Interviewer: The target is a rhodanese domain-containing protein from Campylobacter.

Target sequence: MRKILLLGAAAAMAFAEISTVQVSPEAIKNYEQIVDIRTPAEWMETGVIKGAKTITFNATDKEGFLNELKANVDLKKPVALICRSGRRSAAAAMMIDSPELNIINLDGGMGSLINQGYKTTPYQK

Starting binder: SREEELEELKKIFEELASMPASSDEAFKQLLRLYRYASKNFGDTEEGRRLVKRVENQVLYFAKAYS

Here is the predicted structure of the unmutated complex.
Amino acid sequence: MRKILLLGAAAAMAFAEISTVQVSPEAIKNYEQIVDIRTPAEWMETGVIKGAKTITFNATDKEGFLNELKANVDLKKPVALICRSGRRSAAAAMMIDSPELNIINLDGGMGSLINQGYKTTPYQK
Amino acid sequence: SREEELEELKKIFEELASMPASSDEAFKQLLRLYRYASKNFGDTEEGRRLVKRVENQVLYFAKAYS
């Protein structure tokens, strides 16, 4: 009985999806506005996507994160979020979502992108 | 009823929260639960409490695989 109820509720929740794209060197070319939401230590360790904005997502200050986005990107256009594996960026996308925003989660993150051969740009503090 | 649905969402939350943090499926379902509960039950105190619990669990799961 609970398995059947969970399946029914899961189907209803499927319509609450965020926009998600599997990251690849080809896919990132479709996005003018990429935001790397990892930590500064992570940016220094791996580098970043060329042209990406670097804004750490802190879930305890979602409004602060939104304000940083407004200052760095045009929120009337698509904004792609990327983290290390896709989990933090999926959470951020879901938590800040609103009808006025077009937020895309780059699933697989920088880990997948680098493993596919993408050459990052060194992060400058 | 909304009350019965909210109780069902709480049960779903408990099942998902009991899964390993490594579970991609559980993580994705927690995200869906967050959005659904926020949209449909965010207008009540009990619904907002559930949303906060789901949010905390999402962040815990995300930290495990950041």
């Amino acid at each position: 009985m609970r398995k059947i109820l969970l399946l029914g509720a899961a189907a209803a929740m499927a319509f609450a999806e965020i926009s998600t794209v599997q990251v690849s060197p080809e896919a990132i070319k479709n996005y003018e506005q990429i935001v790397d939401i990892r930590t500064p230590a992570e940016w220094m360790e791996t580098g970043v996507i060329k042209g990406a904005k670097t804004i750490t997502f802190n879930a305890t200050d979602k409004e602060g994160f939104l304000n940083e986005l407004k200052a760095n990107v045009d929120l009337k256009k698509p904004v792609a979020l990327i983290c290390r594996s896709g989990r933090r960026s999926a959470a951020a996308a879901m938590m800040i979502d609103s009808p006025e925003l077009n937020i895309i989660n780059l699933d697989g993150g920088m880990g997948s992108l680098i493993n596919q051969g993408y050459k990052t740009t060194p992060y400058q503090k | 009823s909304r009350e019965e649905e909210l109780e069902e969402l709480k049960k779903i939350f408990e099942e998902l929260a009991s899964m390993p943090a490594s579970s991609d499926e559980a993580f994705k379902q927690l995200l869906r639960l967050y959005r659904y509960a926020s949209k449909n039950f965010g207008d009540t105190e009990e619904g907002r409490r559930l949303v906060k619990r789901v949010e905390n669990q999402v962040l815990y799961f995300a930290k495990a695989y950041s």

All structures and outcomes here are computed predictions, not measurements.

What do the binder mutations Q29N, R35K and F41H do in the first round?

Designer: They give a better predicted binder, which becomes the template. All three sit in helix 2. Like the arginine, K35 lies against target A16 and M94 and forms a salt bridge with D97, but its hydrogen bond moves from the target backbone at E17 to that at D97. N29 still only grazes target M13, and position 41 makes no lasting contact. Binder E8 and L9 also gain contact with target A9. No single mutation can take the credit.

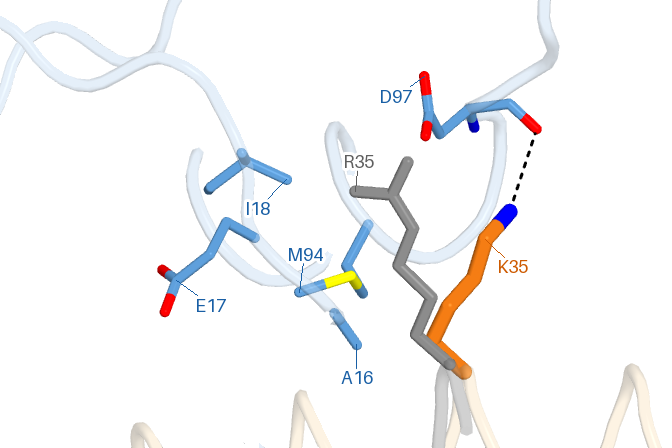
R35K with target A16, E17, I18, M94 and D97, showing the old side chain in gray, the new in orange and target residues in blue. The close-ups each come from a single predicted structure, whose polar contacts are dashed; the text counts only contacts that most of the models share.

Interviewer: What about E55W with Y65F?

Designer: The prediction is about level, so the template stays. In helix 3, position 55 trades a salt bridge with target K62 for nonpolar contact with A91 and M95. F65 rests on target R87 as the tyrosine did. Binder Y34 and V58 lose target M95, so gains and losses may cancel.

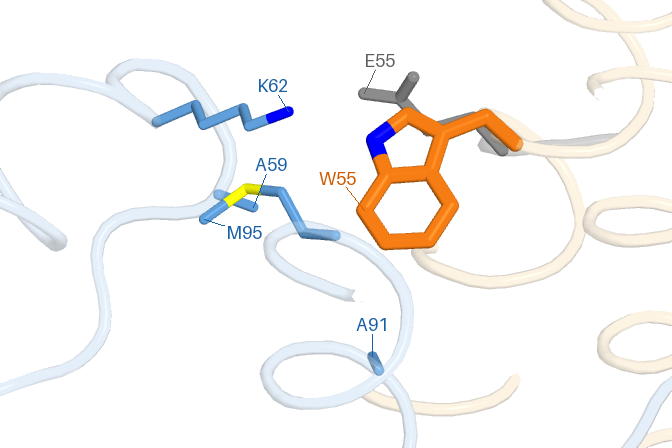
E55W with target A59, K62, A91 and M95.

Interviewer: And E55W alongside E8A and Y34H?

Designer: The calculation has no real preference, and none is kept. W55 again gives up the salt bridge, here to cover target A91, M94 and M95. Position 34 moves from target M95 to M94, and position 8, in helix 1, from target A9 to L6. Binder K28 gains a salt bridge with target D107, while binder L9, L31 and V58 lose nonpolar contacts.

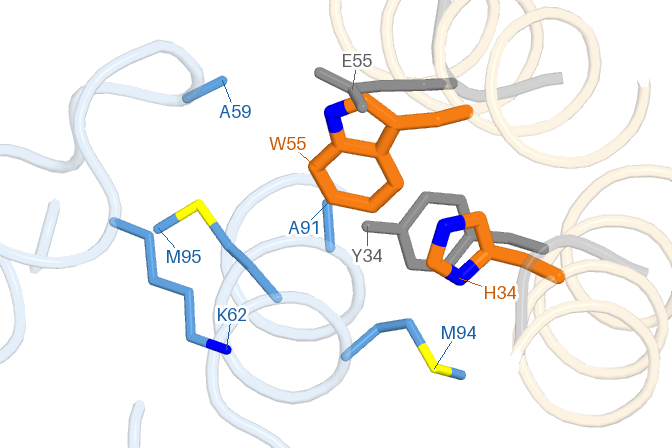
E55W and Y34H with target A59, K62, A91, M94 and M95.

Interviewer: How do E8A, K35A and Y65N fare?

Designer: Predicted binding is essentially unchanged, and the template stands. A35 keeps target M94 but loses A16 and the bonds to D97. A8 meets target L5 instead of A9, and N65 stays against target R87. The lysine's salt bridge therefore seems dispensable, at least in this combination.

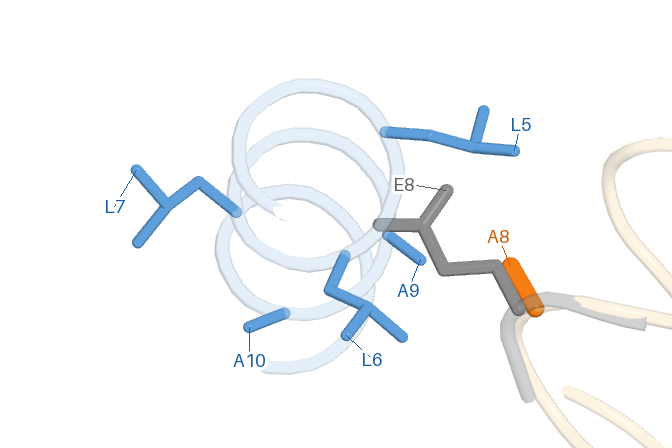
E8A with target L5, L6, L7, A9 and A10.

Interviewer: What happens with L31I and V58N?

Designer: The modelled interaction gets much weaker, so both are dropped. Binder L31, in helix 2, sits against target A90, A91 and M94; isoleucine loses A91 and reaches I18. In helix 3, V58 touches target M95, whereas N58 touches M94. Altered branching may fit this nonpolar patch poorly, or burying a polar amide may be costly, but this round cannot separate the two.

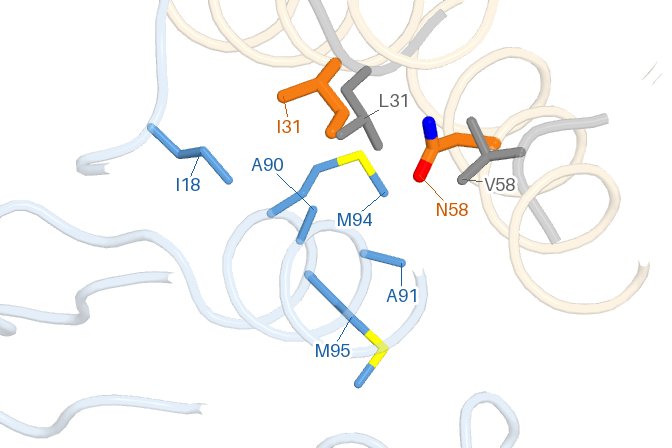
L31I and V58N with target I18, A90, A91, M94 and M95.

Interviewer: And E8A paired with V54I?

Designer: That design comes out behind in the prediction and is set aside. Position 8 loses target A9 without finding another partner. Binder L9 and I12 lose target A9 and A10 respectively, and binder S22 loses its backbone hydrogen bond to target R87. Neither residue at 54 holds a target contact, so any effect there is probably indirect.

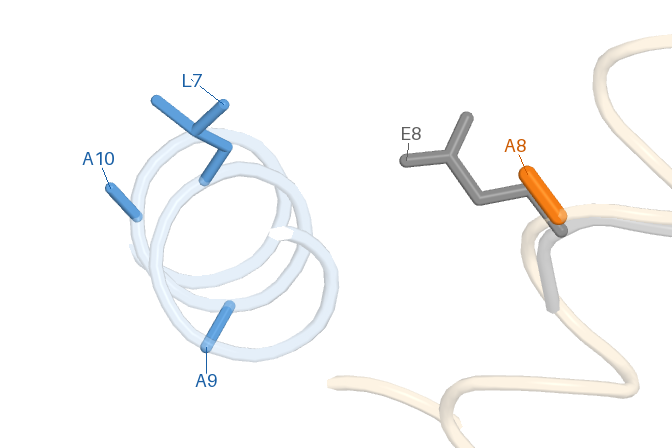
E8A with target L7, A9 and A10.

Interviewer: What do L33K and L59Y give?

Designer: A far poorer predicted binder, which is not kept. In the template, L33 in helix 2 leans on target M13, and L59 in helix 3 on target A59. The variant cannot be placed reliably, so its contacts are unknown. A charge beside methionine or a bulky ring in place of leucine could each be responsible.

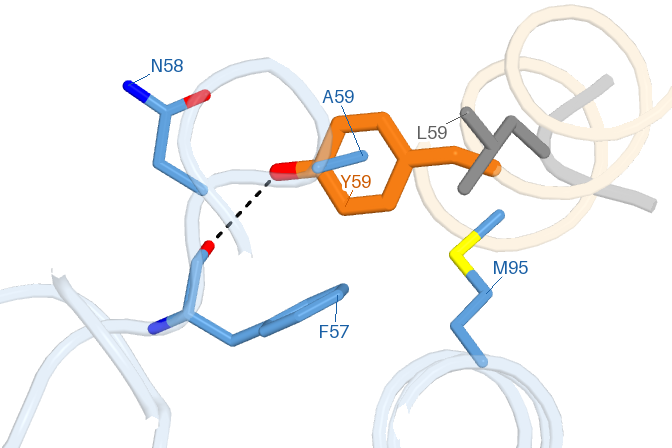
L59Y with target F57, N58, A59 and M95.

Interviewer: How does E55W do with S66P?

Designer: The pair is favored by the calculation and joins the template. W55 exchanges the salt bridge to target K62 for contact with A91 and M95, a surface suited to a broad nonpolar ring. At the binder's end, S66 only brushes target R84, whereas P66 makes a backbone hydrogen bond to S85. Binder K35 also bonds to the backbone of target E17. Since the earlier E55W combinations are neutral, proline may matter, perhaps by stiffening the tail, but it is not tested alone.

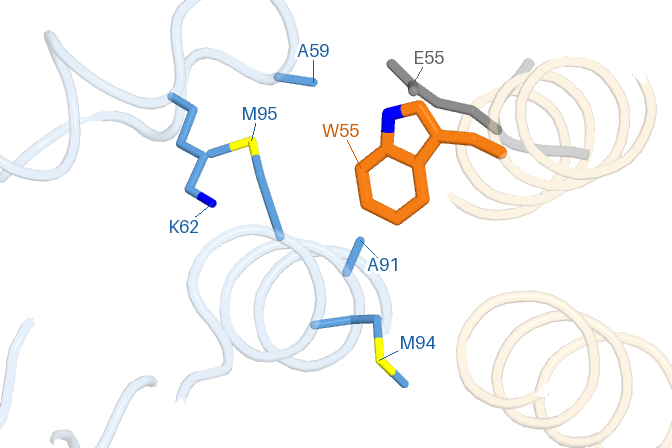
E55W with target A59, K62, A91, M94 and M95.

Interviewer: On that template, what about K35V and Y65Q?

Designer: They are expected to reduce affinity sharply, and neither stays. V35 retains target M94 but loses A16, the hydrogen bond to E17 and the salt bridge with D97. Q65 adds hydrogen bonds to target S85 and R87, yet the binder shifts, and its E8, I12 and R32 lose contacts along the target's first helix. Given the tolerated K35A, lost charge alone seems an incomplete explanation.

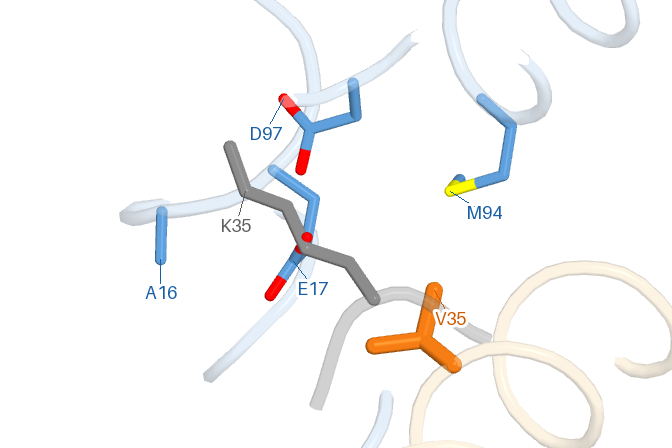
K35V with target A16, E17, M94 and D97.

Interviewer: What comes of F27D with N29V?

Designer: The design falls far behind in the prediction and is discarded. The template's F27, in helix 2, lies against target R87, while N29 just skims target M13. No trustworthy bound arrangement emerges for the variant. Aspartate could in principle pair with arginine, but it removes a large ring that may support both the interface and the binder's fold. N29V may also contribute.

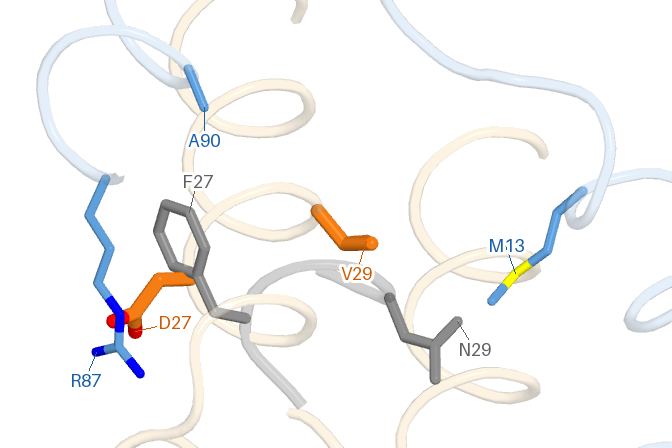
F27D and N29V, laid onto the earlier design's pose, with target M13, R87 and A90.

Interviewer: And Y34F, K35M and Y65F together?

Designer: They are disfavored by the calculation, so the template holds. F34 keeps the tyrosine's contact with target M94. M35 spreads over target A16, E17, I18 and M94 but lacks the lysine's polar bonds, and F65 loosens to a glancing touch on target S85 and R87. More nonpolar contact at 35 apparently does not compensate.

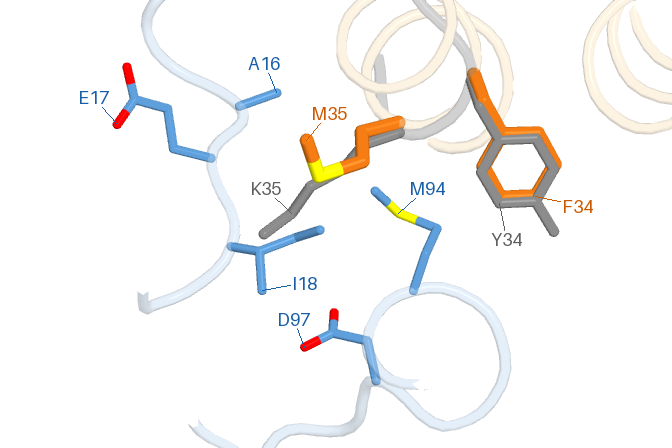
K35M and Y34F with target A16, E17, I18, M94 and D97.

Interviewer: What if K35V comes with E8A?

Designer: The modelled interaction weakens greatly, and both are left out. V35 touches target A16 and M94 but loses the bonds to E17 and D97, and binder Y34 loses target M94. A8 leaves target A9 and scarcely reaches L6. Two large setbacks now share K35V, which casts suspicion on valine beside these acidic residues.

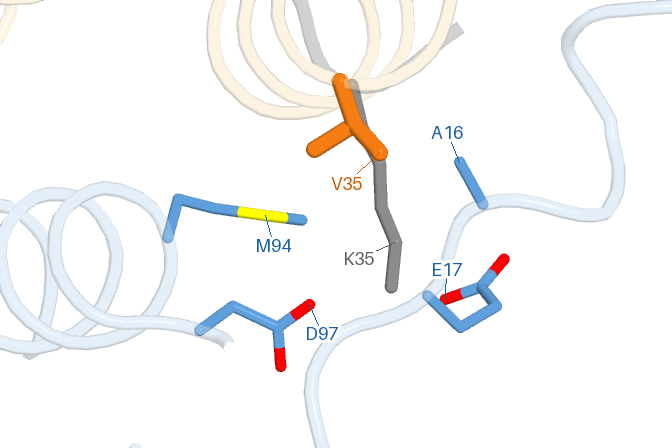
K35V with target A16, E17, M94 and D97.

Interviewer: How about A21D and L33M?

Designer: They roughly tie with the template in the prediction and are not adopted. Loop position 21 bonds to target R87 through its backbone, which aspartate can do as well as alanine. M33 preserves leucine's nonpolar contact with target M13. The binder's tail gains backbone bonding to target S85, while binder I12 and S23 each lose a contact.

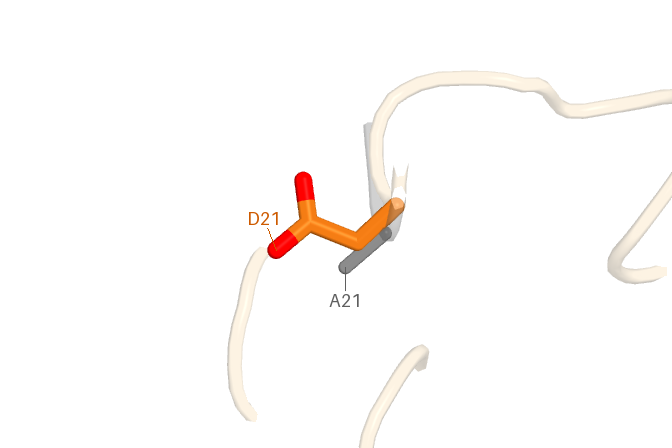
A21D, with no target residue close enough to be drawn.

Interviewer: What is the result for K35L and Y65V?

Designer: This is a much poorer predicted binder, so it goes no further. L35 keeps target A16 and M94 without the bonds to E17 and D97. V65 stays on target R87 and adds a backbone hydrogen bond to S85. A sizeable nonpolar group at 35 may shield the target's acids from water without pairing with them, which small alanine would largely avoid. Losing the ring at 65 could matter too.

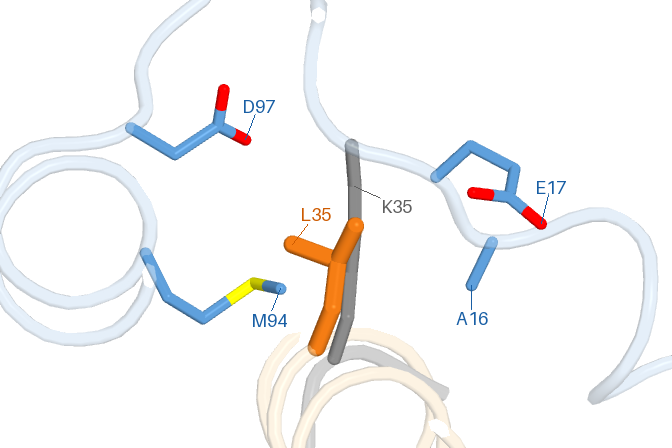
K35L with target A16, E17, M94 and D97.

Interviewer: And K28I, L33M and L59P?

Designer: The calculation strongly disfavors them, and the template is unchanged. I28, in helix 2, loses lysine's faint contact with target D107, P59 loses leucine's contact with target A59, and M33 stays on target M13. L33M has appeared in a neutral round, so the others are likelier causes, particularly a proline that could distort helix 3.

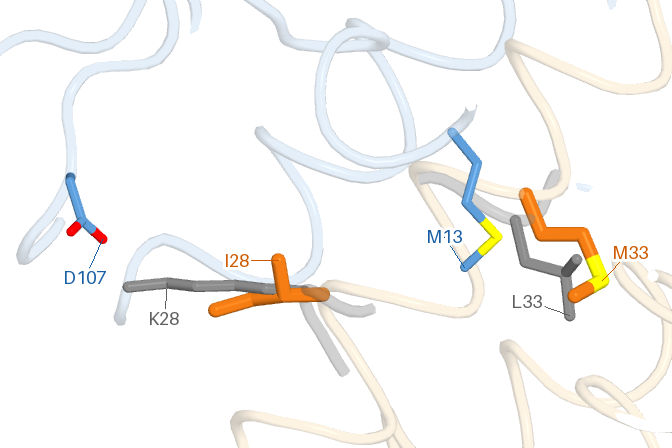
L33M and K28I with target M13 and D107.

Interviewer: What do E8A and Y65F do together?

Designer: They come out ahead in the prediction, and both are kept. Position 8 moves from target A9 to L5 and L6, which binder E4 and K11 now also touch, respectively. F65 maintains the contact with target R87. A small, uncharged residue may let helix 1 settle against those leucines. However, both mutations also appear in neutral and losing rounds, so any benefit seems to depend on context.

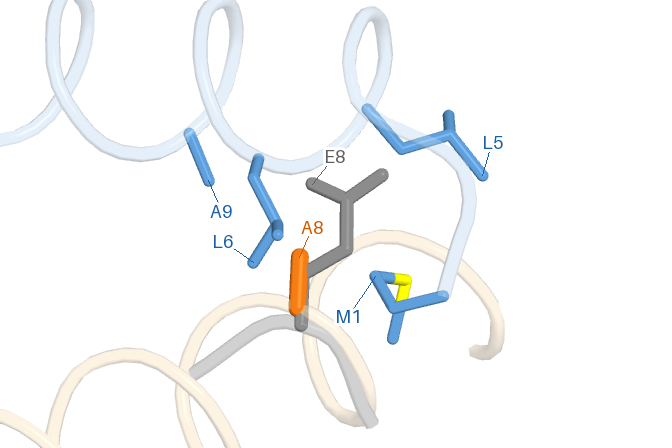
E8A with target M1, L5, L6 and A9.

Interviewer: Which design is best overall?

Designer: That one, a far better predicted binder than the start, with a confidently modelled interface. It carries E8A, Q29N, R35K, F41H, E55W, Y65F and S66P.

Final sequence: SREEELEALKKIFEELASMPASSDEAFKNLLRLYKYASKNHGDTEEGRRLVKRVWNQVLYFAKAFP

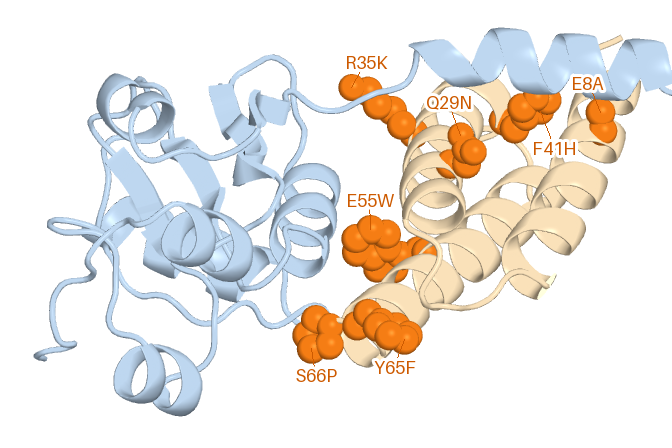
The final complex, with the target pale blue, the binder pale orange and side chains that differ from the start as orange spheres.

Interviewer: So what does this target want from a binder?

Designer: The predictions favor nonpolar cover for two patches. Binder L31, Y34 and W55 cover the one formed by target A90, A91, M94 and M95. A small A8, with I12, L33 and Y36, follows the target helix from L5 to M13. Target R87 is surrounded by the binder's F27 and F65 rings, acidic D24 and the backbone of residues 21 to 23, while P66 bonds to target S85. Positive side chains at binder 28, 32 and 35 meet target D107, E17 and D97.

The calculations disfavor combinations with valine, leucine or methionine at 35, aspartate at 27, lysine at 33, tyrosine or proline at 59, or L31I with V58N. Because the mutations always come in groups, each single-position preference remains an inference.